Antibody Fv variants against a thioredoxin family protein

The target is a thioredoxin family protein from the Terrabacteria group.

Target sequence: MKIVKISAIWCGGCLVMNKVWENIKRNYPSIEIISLDFDMDSEEVEKYNVGEILPVTIFYKNDNEVKRINGEVKEQVLIDVIEELK

Starting Fv, numbered sequentially along each chain: VH: QVQLVQSGAEVKKPGASVKVSCKASGYTFTLYAISWVRQAPGQGLEWMGVILPNGSTLYAQKLQGRVTMTTDTSTSTAYMELRSLRSDDTAVYYCARFEQRRLDVWGQGTTVTVSS VL: DIQMTQSPSSLSASVGDRVTITCRASEDIRRRLSWYQQKPGKAPKLLIYAASNLQTGVPSRFSGSGSGTDFTLTISSLQPEDFATYYCQQGGLIQTFGQGTKLEIK

All structures and binding effects described here are computed, not measured.

The first variant is heavy-chain Phe98→Arg/light-chain Arg32→Lys. Phe98, in CDR-H3, lies against target Trp10, while Arg32, in CDR-L1, forms a salt bridge with target Glu52. The predicted effect is strongly negative, and no reliable binding mode emerges. Placing a charge beside the tryptophan may be costly, although the lysine could also contribute.

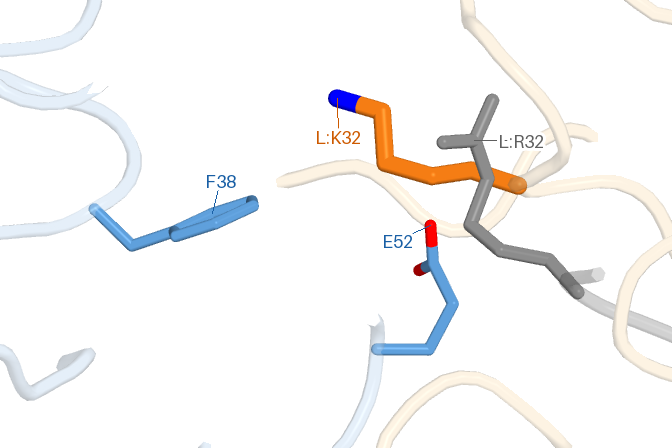
Light-chain Arg32→Lys near target Phe38 and Glu52, with the old side chain gray, the new one orange and target residues blue. Dashes in these pictures mark polar contacts in a single prediction; some don't hold up in repeat predictions, and the text doesn't count them.

In heavy-chain Leu52→Ile/Arg101→Phe, the original CDR-H2 leucine grazes target Ile9 and Trp10, and the CDR-H3 arginine rests on Trp10. The modelled interface improves, making this the running best. Ile52 sits firmly against Ile9 and Trp10, and Phe101 reaches target Trp10, Phe38, Glu52 and Leu54. Light-chain Arg30 gains a salt bridge to target Glu46, while heavy-chain Glu99 loses its hydrogen bonds to the target backbone. Better hydrophobic packing probably outweighs that loss.

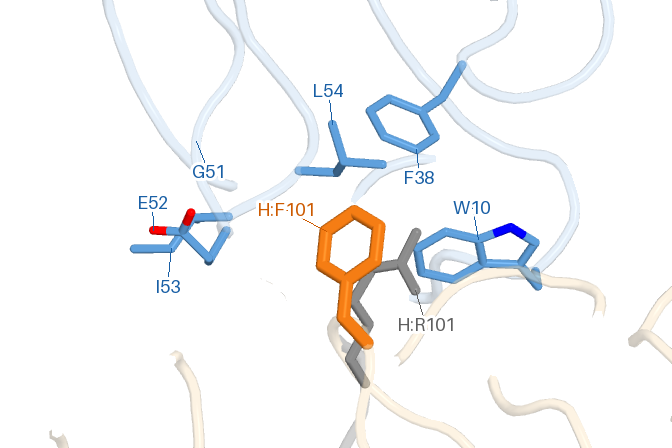
Heavy-chain Arg101→Phe among target Trp10, Phe38, Glu52 and Leu54.

Heavy-chain Pro53→Ala/light-chain Arg31→Tyr replaces a proline touching target Leu15 and an arginine that holds target Glu52 through a salt bridge and a backbone hydrogen bond. This is expected to reduce affinity sharply. The complex cannot be placed with confidence, perhaps because both a nonpolar contact and a charge pair are weakened.

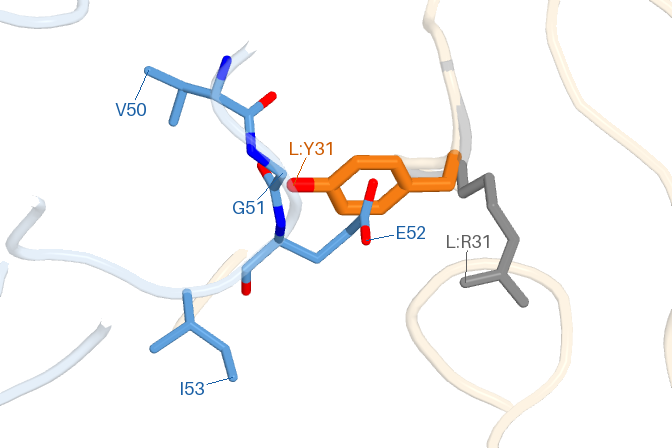
Light-chain Arg31→Tyr, overlaid on the earlier pose, beside target Gly51 and Glu52.

Next comes heavy-chain Ile52→Val/light-chain Arg32→Ser. Ile52 contacts target Ile9 and Trp10; Arg32 now lies on target Phe38 and hydrogen-bonds to the backbone of Val50 and Gly51. The modelled interface deteriorates. Valine keeps both contacts, but serine only brushes Phe38, and the target's Leu15 packing and Glu46 salt bridge disappear. Serine is probably too short to replace arginine's hydrogen bonds.

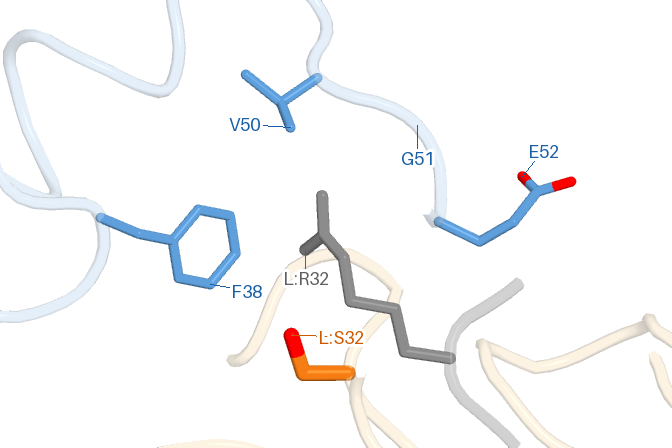
Light-chain Arg32→Ser near target Phe38, Val50 and Gly51.

Heavy-chain Phe98→Gln changes only the ring that meets target Trp10. The predicted effect is strongly negative, with no dependable docking. Since even an uncharged polar side chain has this result, the position appears to need a hydrophobic partner for the tryptophan.

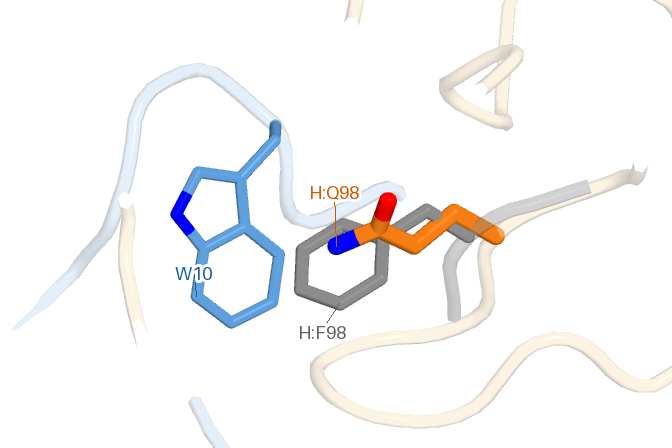
Heavy-chain Phe98→Gln, overlaid on the earlier pose, beside target Trp10.

Heavy-chain Phe101→Ile/light-chain Arg31→His alters both the ring between target Trp10, Phe38, Glu52 and Leu54 and the salt bridge to Glu52. The modelled interface deteriorates severely, leaving the arrangement uncertain. Isoleucine lacks a broad flat face and histidine is mostly uncharged at neutral pH, so either could be responsible.

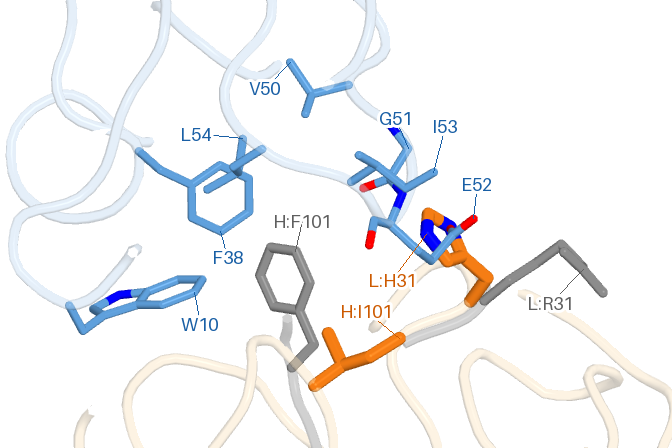
Heavy-chain Phe101→Ile/light-chain Arg31→His, overlaid on the earlier pose, near target Trp10, Phe38 and Glu52.

Heavy-chain Ala33→Lys lengthens a CDR-H1 residue that makes only glancing contact with target Trp10. Affinity is expected to fall steeply, and no convincing complex forms. A long, charged side chain probably finds neither room nor a partner here.

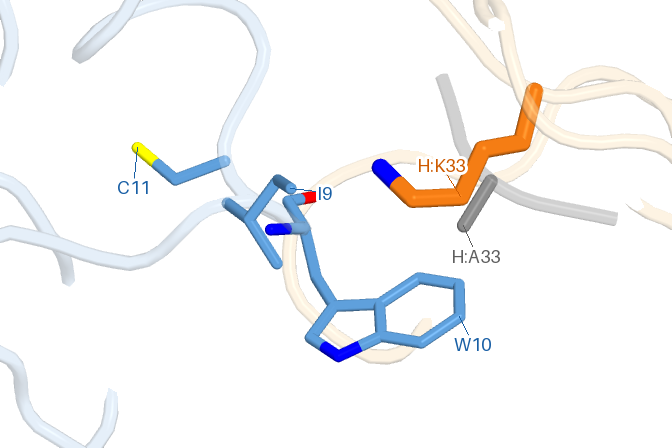
Heavy-chain Ala33→Lys near target Ile9, Trp10 and Cys11.

In heavy-chain Gln100→Val/light-chain Arg30→Phe, the glutamine being replaced lies against target Ile53 and hydrogen-bonds to the Leu54 backbone, while the arginine pairs with target Glu46. The predicted effect is strongly negative. No trustworthy pose remains, plausibly because neither nonpolar side chain can supply those polar interactions.

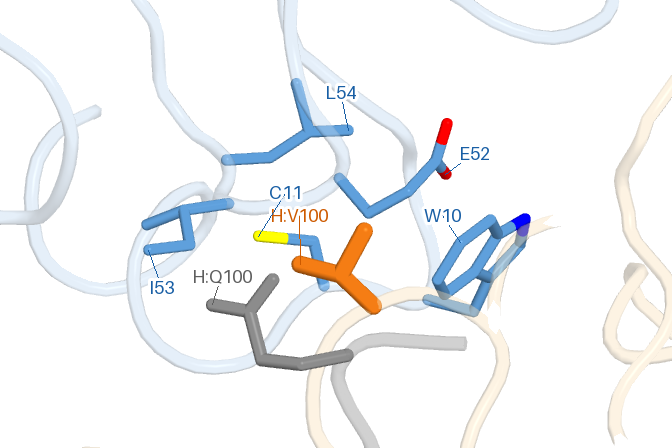
Heavy-chain Gln100→Val beside target Ile53 and Leu54.

Heavy-chain Ile52→Gly/light-chain Arg31→Tyr removes the side chain covering target Ile9 and Trp10 and again swaps a partner of target Glu52. The modelled interface deteriorates greatly and has no settled geometry. Glycine likely leaves a gap and loosens the loop, but tyrosine's share cannot be separated.

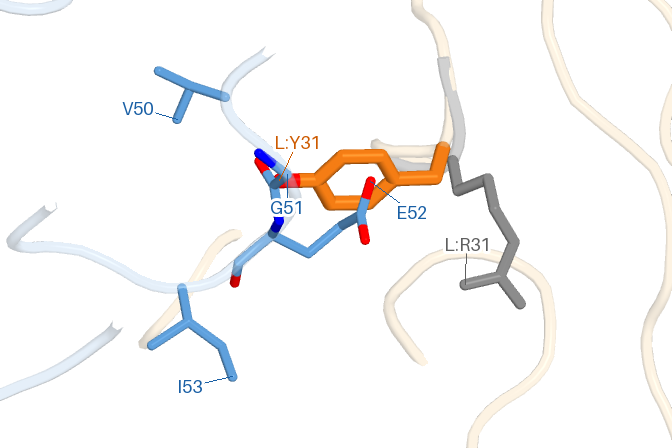
Light-chain Arg31→Tyr, overlaid on the earlier pose, near target Val50, Gly51 and Glu52.

Heavy-chain Phe101→Leu is a single mutation of the residue spanning target Trp10, Phe38, Glu52 and Leu54. It is expected to reduce affinity greatly, and the binding mode becomes unclear. Hydrophobicity alone seems insufficient: the site probably needs the size and flatness of an aromatic ring.

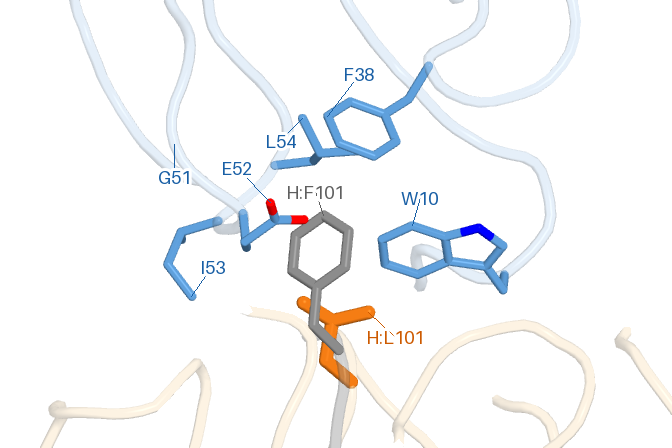
Heavy-chain Phe101→Leu among target Trp10, Phe38 and Leu54.

Light-chain Arg31→Pro/Arg32→Val replaces neighboring arginines, one paired with target Glu52, the other contacting target Phe38 and the Val50 and Gly51 backbone. The predicted effect is strongly negative. Valine still meets Phe38, but proline scarcely reaches Gly51, and light-chain Arg30 trades its Glu46 salt bridge for contact with Phe38. The loop's polar network is dismantled, which likely explains the drop.

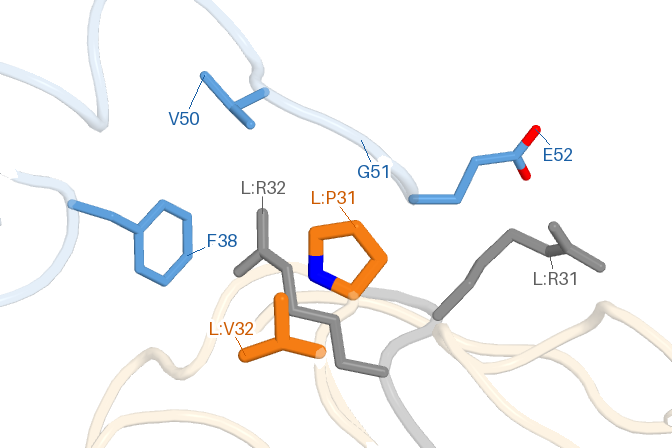
Light-chain Arg31→Pro/Arg32→Val near target Phe38, Gly51 and Glu52.

Heavy-chain Pro53→Leu/Asn54→Asp changes CDR-H2, where proline touches target Leu15 and asparagine skims target Ile9. The variant is expected to enhance affinity and becomes the running best. Leu53 bridges target Trp10 and Leu15, whereas Asp54 makes no lasting target contact. The added nonpolar coverage is the likelier cause, though neither mutation is tested alone.

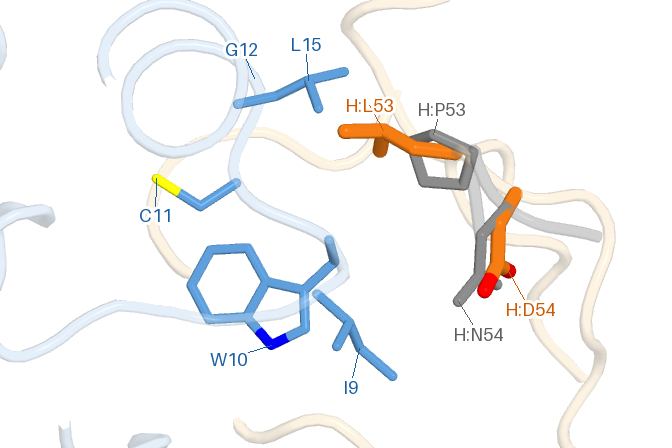
Heavy-chain Pro53→Leu/Asn54→Asp near target Ile9, Trp10 and Leu15.

Heavy-chain Ala33→Leu/Leu53→Gln enlarges the alanine at the edge of target Trp10 and replaces the leucine across Trp10 and Leu15. The modelled interface deteriorates severely, with no credible placement. Crowding at position 33, polarity at position 53, or both could account for this.

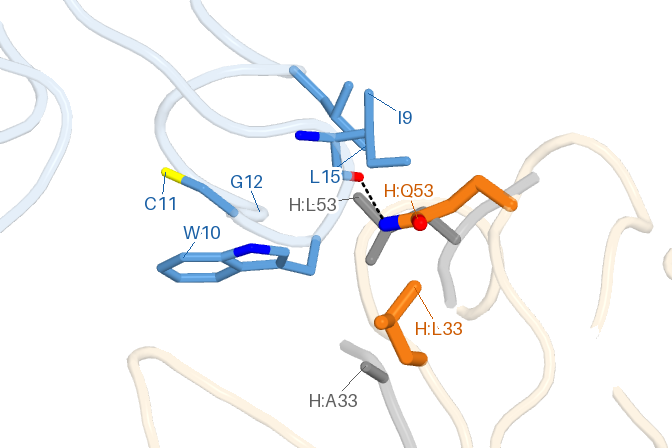
Heavy-chain Ala33→Leu/Leu53→Gln near target Trp10 and Leu15.

In heavy-chain Leu31→Ile/Gln100→Asp, the outgoing leucine touches target Gly12 and Val16 and shares a backbone hydrogen bond with Gly12. The glutamine contacts target Ile53 and Leu54, bonding to the latter's backbone. The predicted effect is strongly negative and the pose unresolved. Aspartate may be too short for that bond and repelled by nearby target Glu52; isoleucine's branching could also interfere.

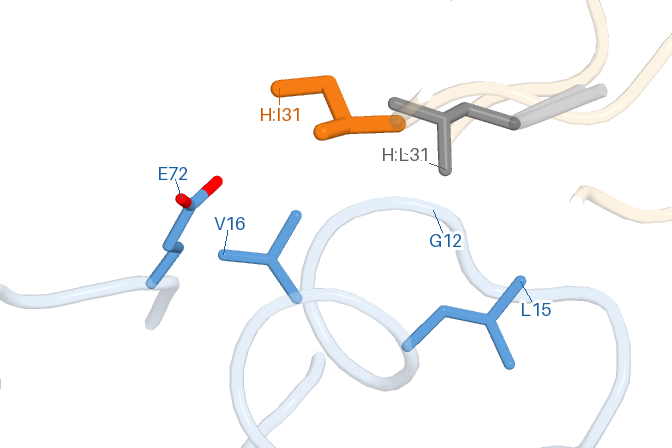
Heavy-chain Leu31→Ile near target Gly12, Leu15 and Val16.

Heavy-chain Phe98→Leu revisits the ring lying against target Trp10. The modelled interface improves, and this variant takes over as the running best. Leucine keeps the Trp10 contact, and light-chain Arg32 gains packing against target Gly51. Together with the glutamine result, this suggests a need for nonpolar rather than aromatic character, though the contacts do not clearly explain leucine's advantage.

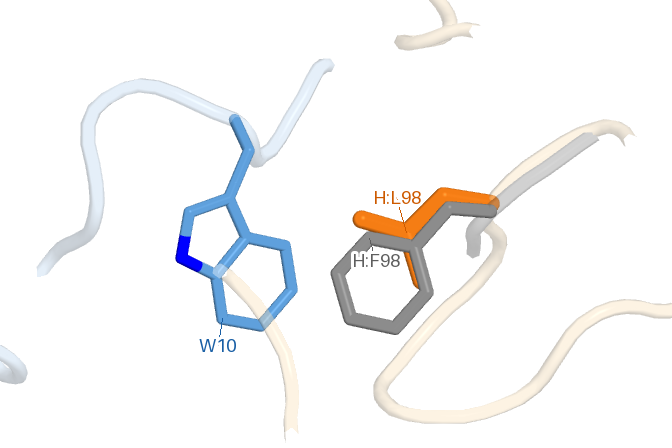
Heavy-chain Phe98→Leu beside target Trp10.

Heavy-chain Phe101→Arg restores the starting residue in place of the ring contacting target Trp10, Phe38, Glu52 and Leu54. A large reduction in affinity is expected, and no confident complex is found. Arginine was accommodated in the starting design, but this background apparently depends on phenylalanine's wider packing.

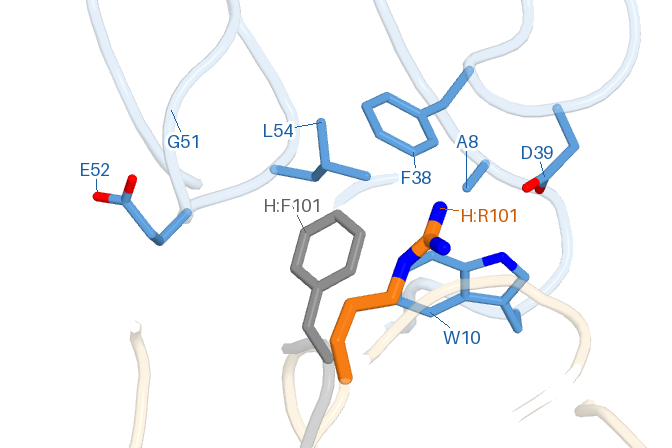
Heavy-chain Phe101→Arg, overlaid on the earlier pose, among target Trp10, Phe38, Glu52 and Leu54.

Heavy-chain Leu53→Tyr/light-chain Arg32→Gln exchanges the leucine on target Trp10 and Leu15 and the arginine running along target Phe38, Gly51 and Glu52, with its bonds to the Val50 and Gly51 backbone. The predicted effect is strongly negative, leaving the docking ambiguous. Tyrosine may be too bulky, and glutamine lacks arginine's reach and charge.

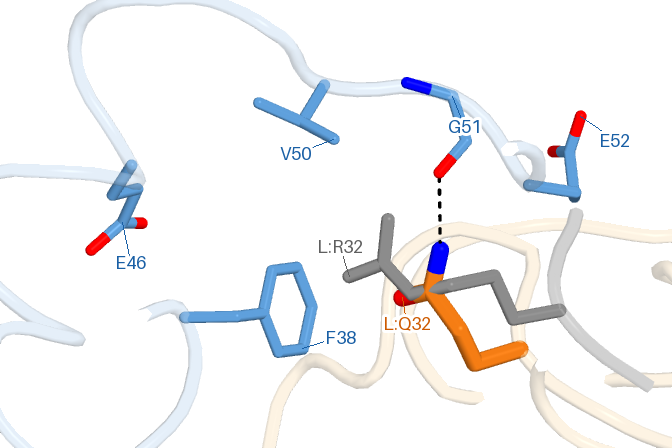
Light-chain Arg32→Gln near target Phe38, Val50, Gly51 and Glu52.

In heavy-chain Leu53→Thr/light-chain Arg30→Lys, the leucine starts out on target Trp10 and Leu15, and the arginine binds target Glu46 by side chain and backbone and also hydrogen-bonds to Asn49. The modelled interface deteriorates. Threonine retains only Leu15, lysine only the salt bridge, and light-chain Arg31 stops packing against target Glu52. Each replacement seems to do just part of its predecessor's job.

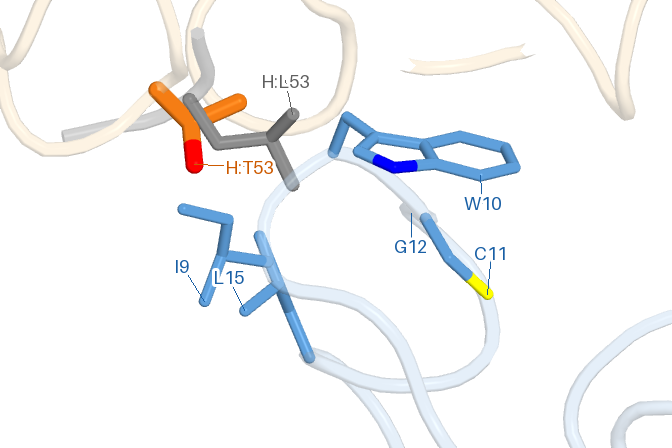
Heavy-chain Leu53→Thr near target Trp10 and Leu15.

The best design overall carries heavy-chain Leu52→Ile/Pro53→Leu/Asn54→Asp/Phe98→Leu/Arg101→Phe and an unchanged light chain. Its interface is modelled with confidence, and it is expected to bind far better than the starting Fv.

Final sequence: VH: QVQLVQSGAEVKKPGASVKVSCKASGYTFTLYAISWVRQAPGQGLEWMGVIILDGSTLYAQKLQGRVTMTTDTSTSTAYMELRSLRSDDTAVYYCARLEQFRLDVWGQGTTVTVSS VL: DIQMTQSPSSLSASVGDRVTITCRASEDIRRRLSWYQQKPGKAPKLLIYAASNLQTGVPSRFSGSGSGTDFTLTISSLQPEDFATYYCQQGGLIQTFGQGTKLEIK

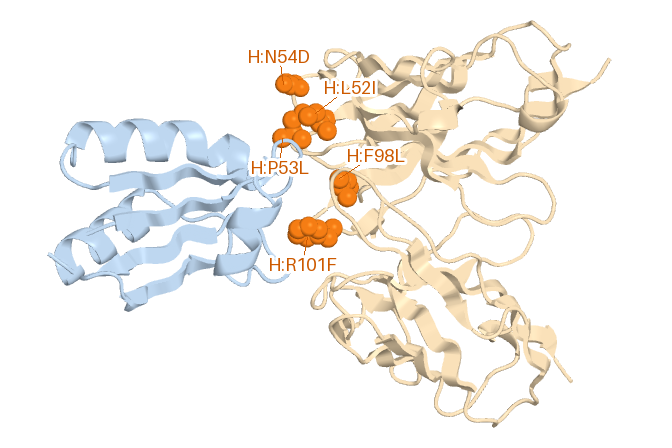
The final complex, with the target pale blue, the binder pale orange and side chains that differ from the start as orange spheres.

The predictions favor a close-fitting hydrophobic surround for target Trp10, extending to Ile9, Leu15, Phe38 and Leu54. Heavy-chain Ile52, Leu53, Leu98 and Phe101 provide it, helped by light-chain Leu93. Single mutations give the clearest guidance: aromatic phenylalanine at heavy-chain 101, nonpolar leucine at 98, and alanine rather than lysine at 33.

Along the target's stretch from Glu46 to Leu54, the predictions favor long side chains that donate hydrogen bonds: light-chain Arg30, Arg31 and Arg32, and heavy-chain Gln100. That evidence is less direct, since each is changed only alongside another mutation. The changes to avoid are polar or charged replacements around Trp10, extra bulk at heavy-chain 33, loss of the ring at heavy-chain 101, and shortening or neutralizing the CDR-L1 arginines.